Scientist: The target is an N-acetyltransferase from Bacteroidota, possibly a single domain of it: MEIEITNNKQNGQFEYRTDEHLAYLAYRMRKKTMFFMHTKVPDELAGQGIASALASTALNYAKEKKYQIAVMCPFVSGYVEKHPEWHELYDDEYHEHFRKPRRP

The starting binder is a nanobody, numbered sequentially rather than by an antibody scheme: QVQLVESGGGSVQAGGSLRLSCAASGVTLSLFLFGWFRQAPGKQREFVAAIELEGGNTYYADSVKGRFTITRDNAKNTMYLQMDSLKPEDTAVYYCNALVSDPTGELDDYWGQGTQVTVSS

Predicted starting complex, target first:
């Protein structure tokens, strides 16, 4: 399945939208830092890699825009722990202390 | 204009407790995140704890987990940091911080003037 993610800047979220369902990764901007708030994937869309696609799209967007990141979202926190190349984007003050990795 | 006023700092012996307060006034927009940072002499300011105003999720630096507890009183726009089992390493100026959402959804920082916490051996 091809997963097309869009950036809904008006609502501050990256989205995967079907006719029936919406999955999203909410964010807020502070200057040049993107705060990743929370990820929601409906049960009907579970297991399709959509949360990972939301995270990777959002992180690539931040890198392209030269933004820093602050990760409050547990899913994105777990994602970046497995992909440490994203740690270079961390904001100077907020980086590690907002993360809440998944339990083992 | 948003104003943050800290209180509750002071001197205690190692193993003691202190409770810091931060009262926010002039918040006409959404208060998104309330937090505490600290700065020891010659060190960078570091994150201590934060609480989200929606949902009440809390976040702690690893160095304070299990010893510090952040809480809030939404009716008074006040947050508290209960600091137990204090160590000399906790000695610092503690700063209250608020992230306030503007009408466009962007976040602005506000800082208090700081309160000194001194923990002696």
């Amino acid at each position: 399945m091809e997963i097309e993610i869009t950036n809904n800047k008006q609502n501050g979220q990256f989205e995967y939208r079907t006719d029936e369902h919406l999955a999203y990764l909410a964010y807020r901007m502070r200057k040049k830092t993107m705060f990743f708030m929370h990820t929601k994937v409906p049960d009907e869309l579970a297991g399709q890699g959509i949360a990972s696609a939301l995270a990777s799209t959002a992180l690539n967007y931040a890198k392209e825009k030269k933004y820093q990141i602050a990760v409050m979202c547990p899913f994105v926190s777990g994602y970046v722990e497995k992909h440490p190349e994203w740690h270079e984007l961390y904001d100077d003050e907020y980086h590690e202390h907002f993360r809440k990795p998944r339990r083992p | 204009q948003v104003q943050l006023v800290e209180s509750g700092g002071g001197s205690v012996q190692a193993g003691g407790s202190l409770r810091l307060s931060c009262a926010a006034s002039g918040v006409t927009l959404s208060l998104f995140l309330f937090g505490w940072f600290r700065q020891a002499p010659g060190k960078q300011r570091e994150f201590v704890a934060a609480i989200e105003l929606e949902g009440g999720n809390t976040y702690y630096a690893d160095s304070v987990k299990g010893r510090f507890t952040i809480t809030r009183d939404n009716a008074k726009n006040t947050m508290y940091l209960q600091m137990d089992s204090l160590k000399p390493e906790d000695t610092a100026v503690y700063y209250c911080n608020a992230l306030v959402s503007d009408p466009t959804g962007e976040l602005d920082d506000y800082w208090g003037q700081g309160t000194q916490v001194t923990v002696s051996s």

Where do they meet?

Colleague: The nanobody's CDR3 lies against target strand residues R28, M29, R30 and F35, while its CDR1 and CDR2 reach target M37, M72 and F98. Its framework meets E93, Y94, H97 and F98, ahead of the target's C-terminal tail. All structures and binding effects here are computed estimates, untested by experiment.

Scientist: What does T58->M/G105->A do, in CDR2 and CDR3?

Colleague: The pair is predicted to bind better and becomes the working design. T58 has no stable partner, whereas M58 rests against target R102 and hydrogen-bonds to it backbone to backbone. G105 only grazes target R28 and M29, while A105 sits against R28 and forms a backbone hydrogen bond with M29. The pose shifts, bringing binder N57 onto target P101 and rearranging contacts around Y94, H97 and F98. Both loops seem better anchored, but neither change can be credited alone.

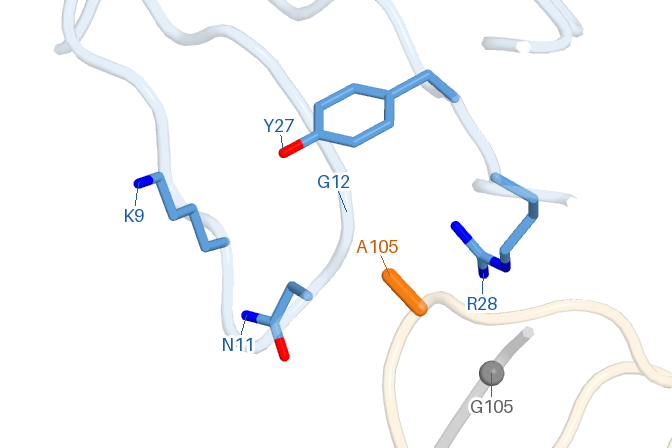
G105->A near target Y27 and R28, with the old side chain gray, the new one orange and target residues blue. These views use one predicted model apiece and draw its polar contacts as dashes; some don't hold up in repeat predictions, and the text doesn't count them.

Scientist: What about Y59->I in CDR2?

Colleague: Predicted affinity decreases. The tyrosine spans target M72, H97, F98 and P101, but isoleucine keeps only M72, and the pose moves. A short, branched side chain probably cannot cover the ring's broad footprint.

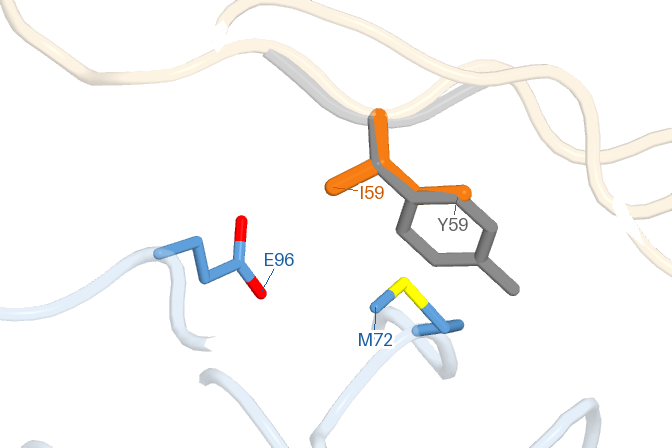
Y59->I with target M72 and E96, the old binder laid onto the new pose.

Scientist: And L33->N/Y59->S, in CDR1 and CDR2?

Colleague: That is expected to hurt badly, and no reliable binding arrangement emerges. L33 ordinarily touches target F98, as does Y59. Small polar replacements plausibly strip the cover from this hydrophobic patch, though their shares of the loss are unknown.

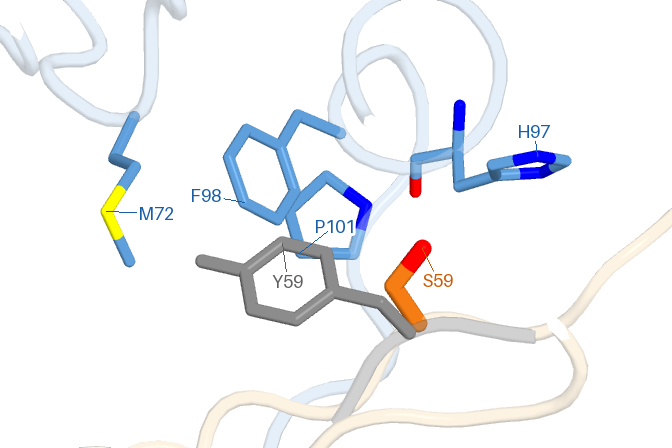
Y59->S with target M72, H97, F98 and P101, the variant laid onto the earlier design's pose.

Scientist: How does S101->D/A105->F fare in CDR3?

Colleague: It is predicted to bind worse. The aspartate replaces serine's hydrogen bond to target R28 with a salt bridge. The phenylalanine keeps alanine's contacts and also reaches target Q10, N11 and G12. These gains don't explain the decline, and the two changes can't be separated.

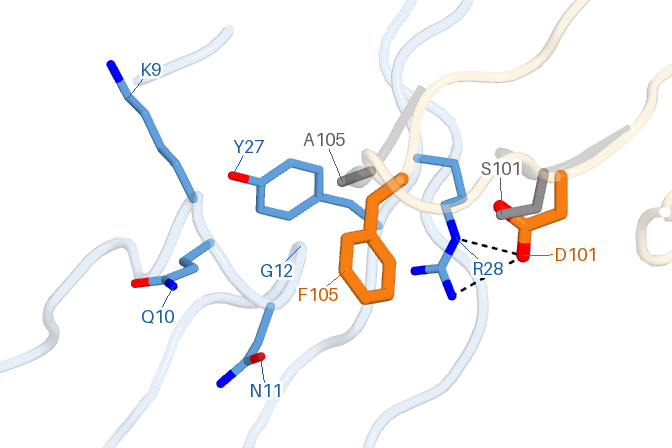
S101->D/A105->F with target Q10, N11, G12 and R28.

Scientist: What happens with F32->W in CDR1?

Colleague: Predicted affinity falls sharply. F32 nestles among target F35, M37 and M72, a nonpolar group well suited to a phenyl ring. With tryptophan the complex has no dependable pose, which suggests the larger ring doesn't fit.

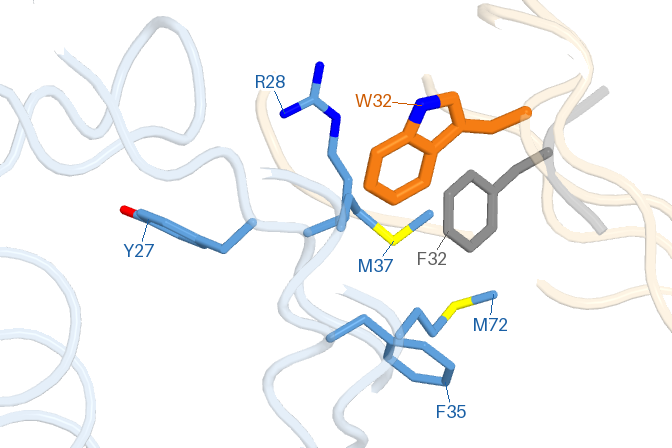
F32->W with target F35, M37 and M72.

Scientist: And L107->F in CDR3?

Colleague: The change is expected to hurt. Phenylalanine retains leucine's contacts with target R28, R30 and F35 and its backbone bond to M29, and adds M37. However, binder D109 stops resting against R30, so the ring may disturb its neighbors.

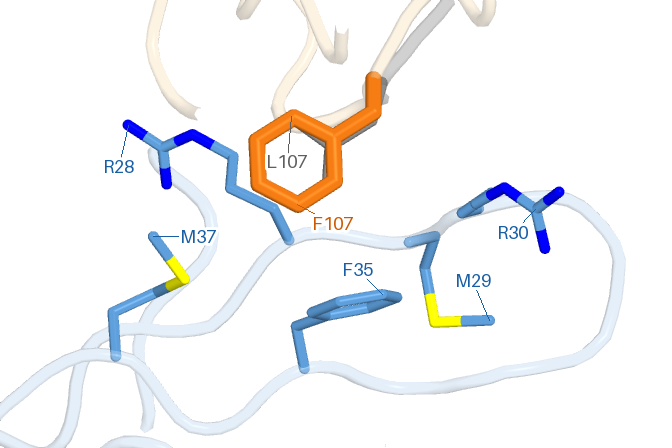
L107->F with target R28, M29, R30, F35 and M37.

Scientist: What does S101->R do?

Colleague: The variant is predicted to bind much worse, with no trustworthy placement on the target. Serine hydrogen-bonds to target R28. Arginine would put a long, positive side chain beside another, so repulsion or crowding is a likely cause.

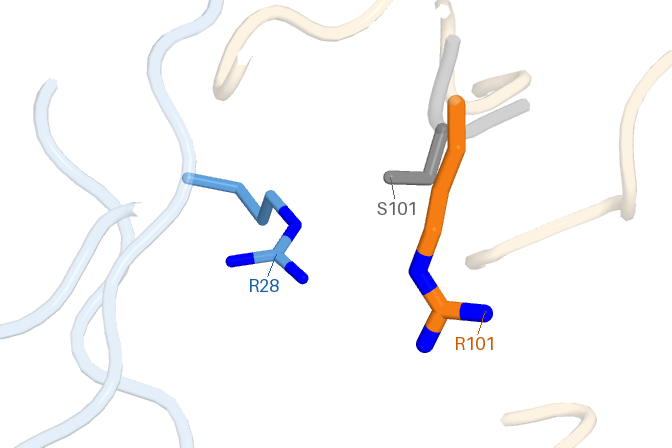
S101->R beside target R28.

Scientist: How about G55->T in CDR2?

Colleague: Predicted affinity increases, and the working design takes this change. Both residues merely brush target P104, although binder L33 gains contact with target Y94. Replacing glycine may steady the loop, but the local contacts offer no clear explanation.

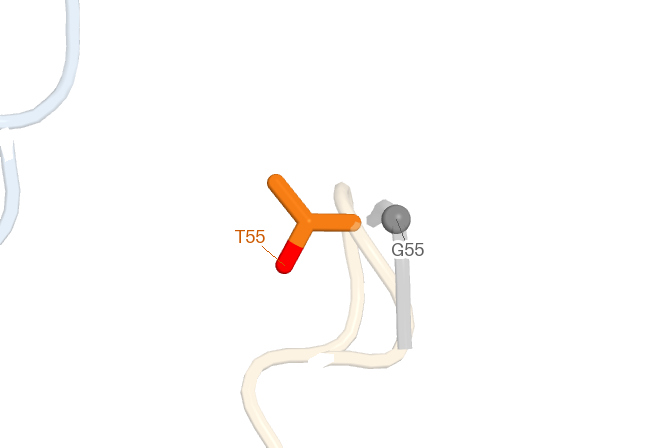
G55->T, with no target residue close enough to be drawn.

Scientist: What comes of N57->T/T104->G, in CDR2 and CDR3?

Colleague: Together they are expected to hurt. N57 lies against target P101, whereas threonine only skims P101, R102 and P104. Binder position 104 stays marginal to target K9 and Q10 either way. Binder M58 loses its side-chain contact with R102, and S101 its hydrogen bond to R28, so both loops appear to loosen.

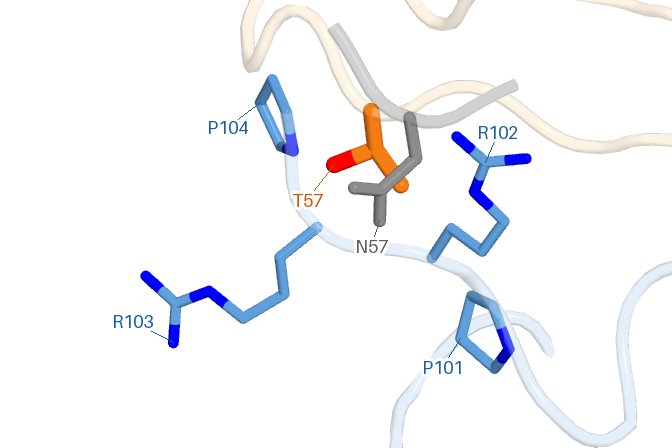
N57->T with target P101, R102, R103 and P104.

Scientist: And L99->F in CDR3?

Colleague: A large drop in affinity is predicted. Leucine fits against target R30 and F35, and the phenylalanine variant finds no convincing pose. The space may be too tight for a rigid ring.

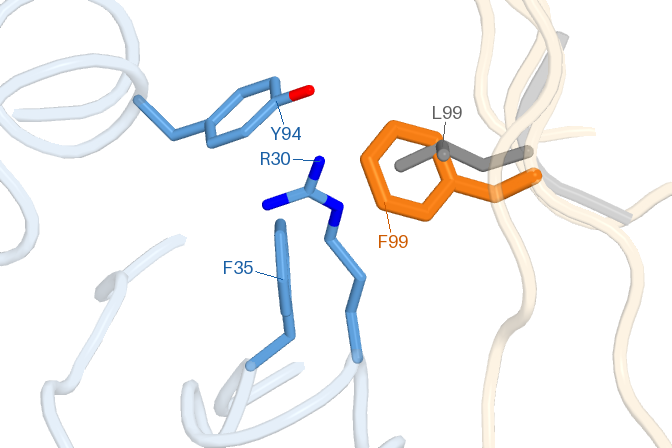
L99->F with target R30, F35 and Y94.

Scientist: What does N57->T do alone?

Colleague: It is predicted to bind worse. Threonine keeps asparagine's contact with target P101 here, but neighboring M58 again stops lying against target R102. Branching close to the backbone may alter how this stretch meets the tail.

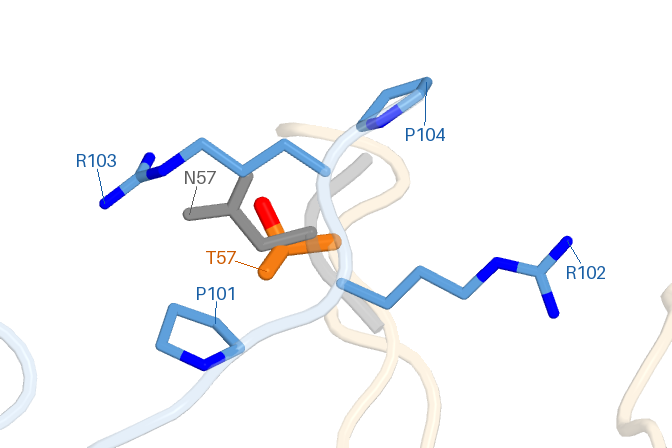
N57->T with target P101 through P104.

Scientist: What about E106->K in CDR3?

Colleague: This is expected to help, and it joins the working design. Glutamate and lysine both make only glancing contact with target M29, and no new interaction appears. The charge reversal could act at longer range, but the contacts don't account for the gain.

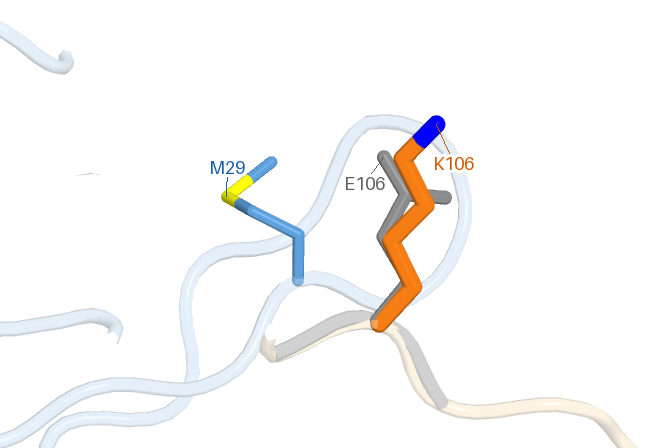
E106->K near target M29.

Scientist: And M58->I in CDR2?

Colleague: Predicted affinity goes down. Methionine has both side-chain contact and a backbone hydrogen bond with target R102, while isoleucine holds neither. Like the original threonine, it branches near the backbone, so a long, flexible chain may matter more than hydrophobicity alone.

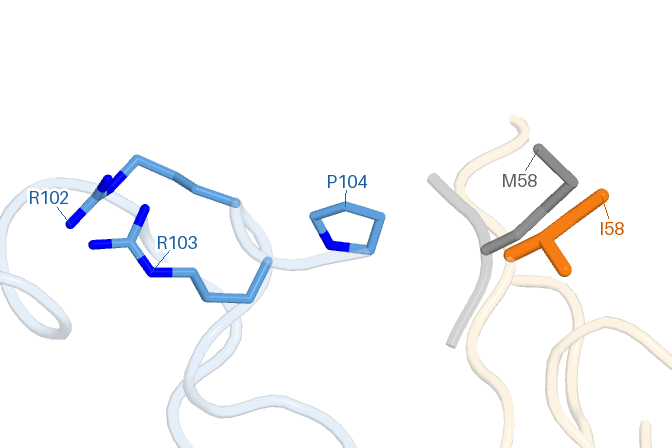
M58->I with target R102, R103 and P104.

Scientist: How does N57->T/T104->G fare with K106 in place?

Colleague: It is predicted to bind far worse. Position 57 goes from resting on target P101 to having no lasting contact, and position 104 remains peripheral. Binder M58 loses its packing with target R102, and A105 with R28, although D109 gains contact with R30. Again, both loops seem less secure.

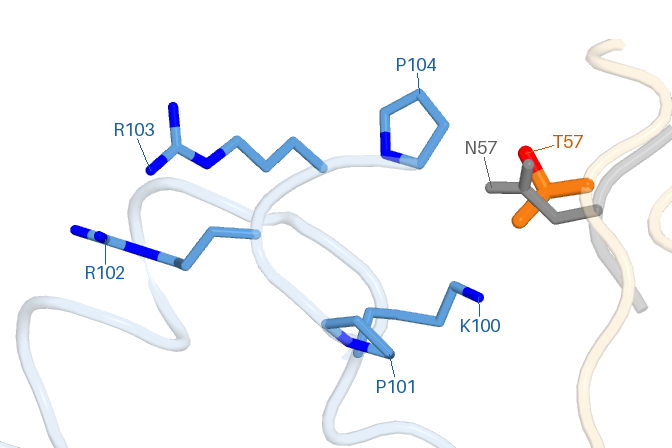
N57->T with target K100 through P104.

Scientist: What does L107->V do?

Colleague: That is expected to hurt. Valine keeps target R28, M29 and R30, including the backbone bond, but loses F35, as does binder L99. Binder D109 gains contact with R30 and a salt bridge to target K31, apparently without compensating. With the phenylalanine result, this suggests leucine's size suits the spot.

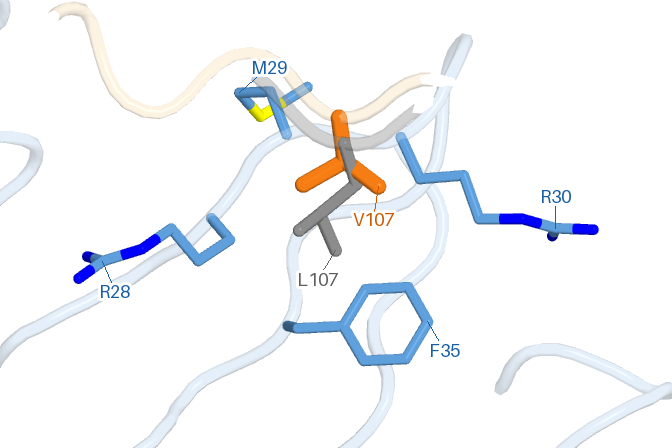
L107->V with target R28, M29, R30 and F35.

Scientist: And Y59->F?

Colleague: Predicted affinity decreases steeply. The ring still meets target F98 and P101 but loses M72 and H97. Only the hydroxyl is missing, so it may extend or orient the side chain, though no hydrogen bond from it is identified.

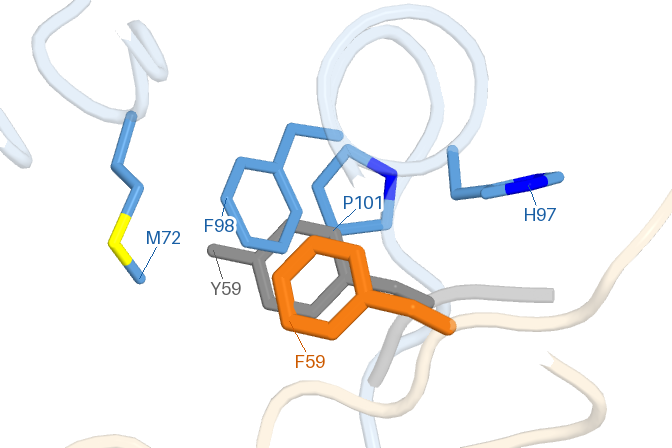
Y59->F with target M72, H97, F98 and P101.

Scientist: What about N57->T alone on this working design?

Colleague: It is expected to hurt considerably. Threonine trades the contact with target P101 for a hydrogen bond to R103, and binder D109 gains contact with R30. Yet M58 loses its packing against R102, as in every step with T57, making that the likeliest shared cause.

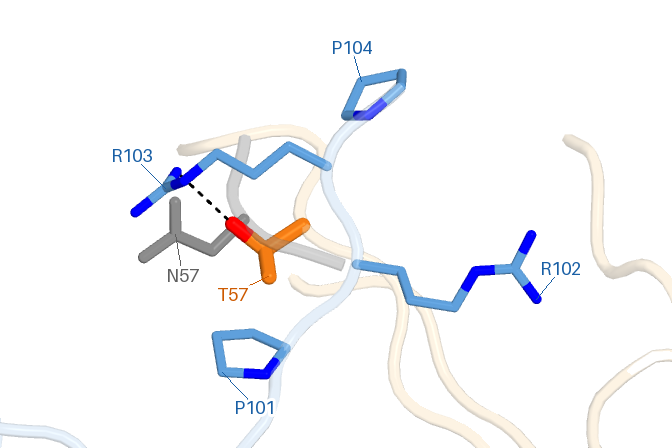
N57->T with target P101, R102, R103 and P104.

Scientist: And A105->D in CDR3?

Colleague: The variant is predicted to bind worse. Aspartate keeps the backbone bond to target M29 but leaves R28 for Y27, forming no salt bridge. Binder L107 also loses side-chain contact with M29, and Y60 with R102, though D109 gains contact with R30. A compact, uncharged residue seems to sit better here.

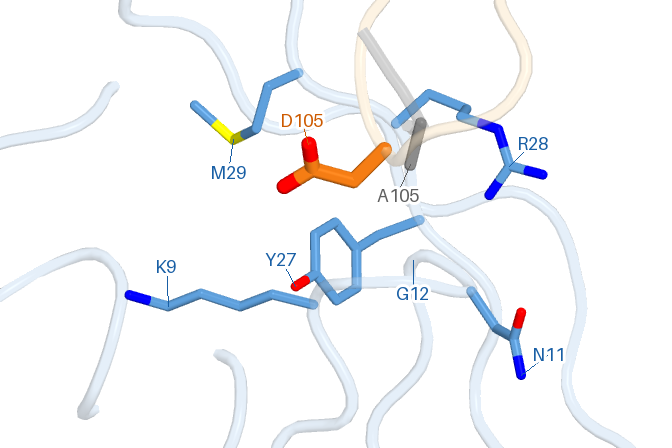
A105->D with target Y27, R28 and M29.

Scientist: Which design comes out best overall?

Colleague: The one carrying G55->T/T58->M/G105->A/E106->K. It is predicted to bind far better than the start, with moderate confidence in the modeled interface.

Its sequence is: QVQLVESGGGSVQAGGSLRLSCAASGVTLSLFLFGWFRQAPGKQREFVAAIELETGNMYYADSVKGRFTITRDNAKNTMYLQMDSLKPEDTAVYYCNALVSDPTAKLDDYWGQGTQVTVSS

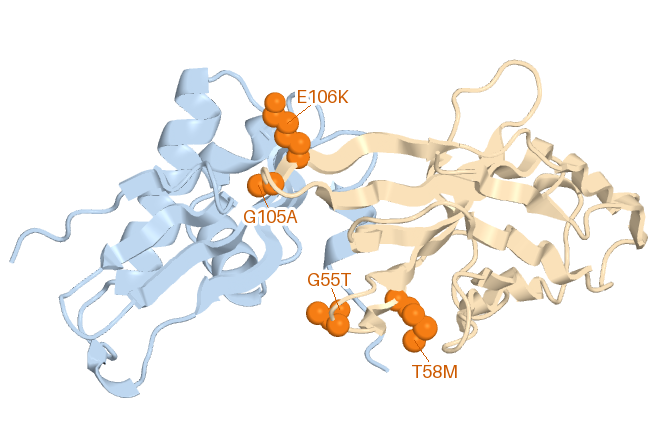
The final complex, with the target pale blue, the binder pale orange and side chains that differ from the start as orange spheres.

Scientist: So what does this target want from a binder?

Colleague: The predictions favor closely sized hydrophobic residues around target F35: binder F32, which also meets M37 and M72, and leucines at 99 and 107. Along the target strand, they favor binder A105 and L107 making backbone bonds to M29, with a small, polar S101 beside R28. Binder D109 and R45 supply salt bridges to target R30 and E93, and F37 and F47 cover Y94, though no step changes these four.

In CDR2, they favor tyrosine at 59 spanning target M72, H97, F98 and P101, with N57 and a flexible M58 holding the tail at P101 and R102. Binder T55 and K106 are favored for less evident reasons.

They argue against larger rings at binder positions 32, 99 and 107, valine at 107, arginine at 101, aspartate at 105, threonine at 57, isoleucine at 58, and trimming Y59, even by its hydroxyl. An added contact or salt bridge does not by itself raise predicted affinity.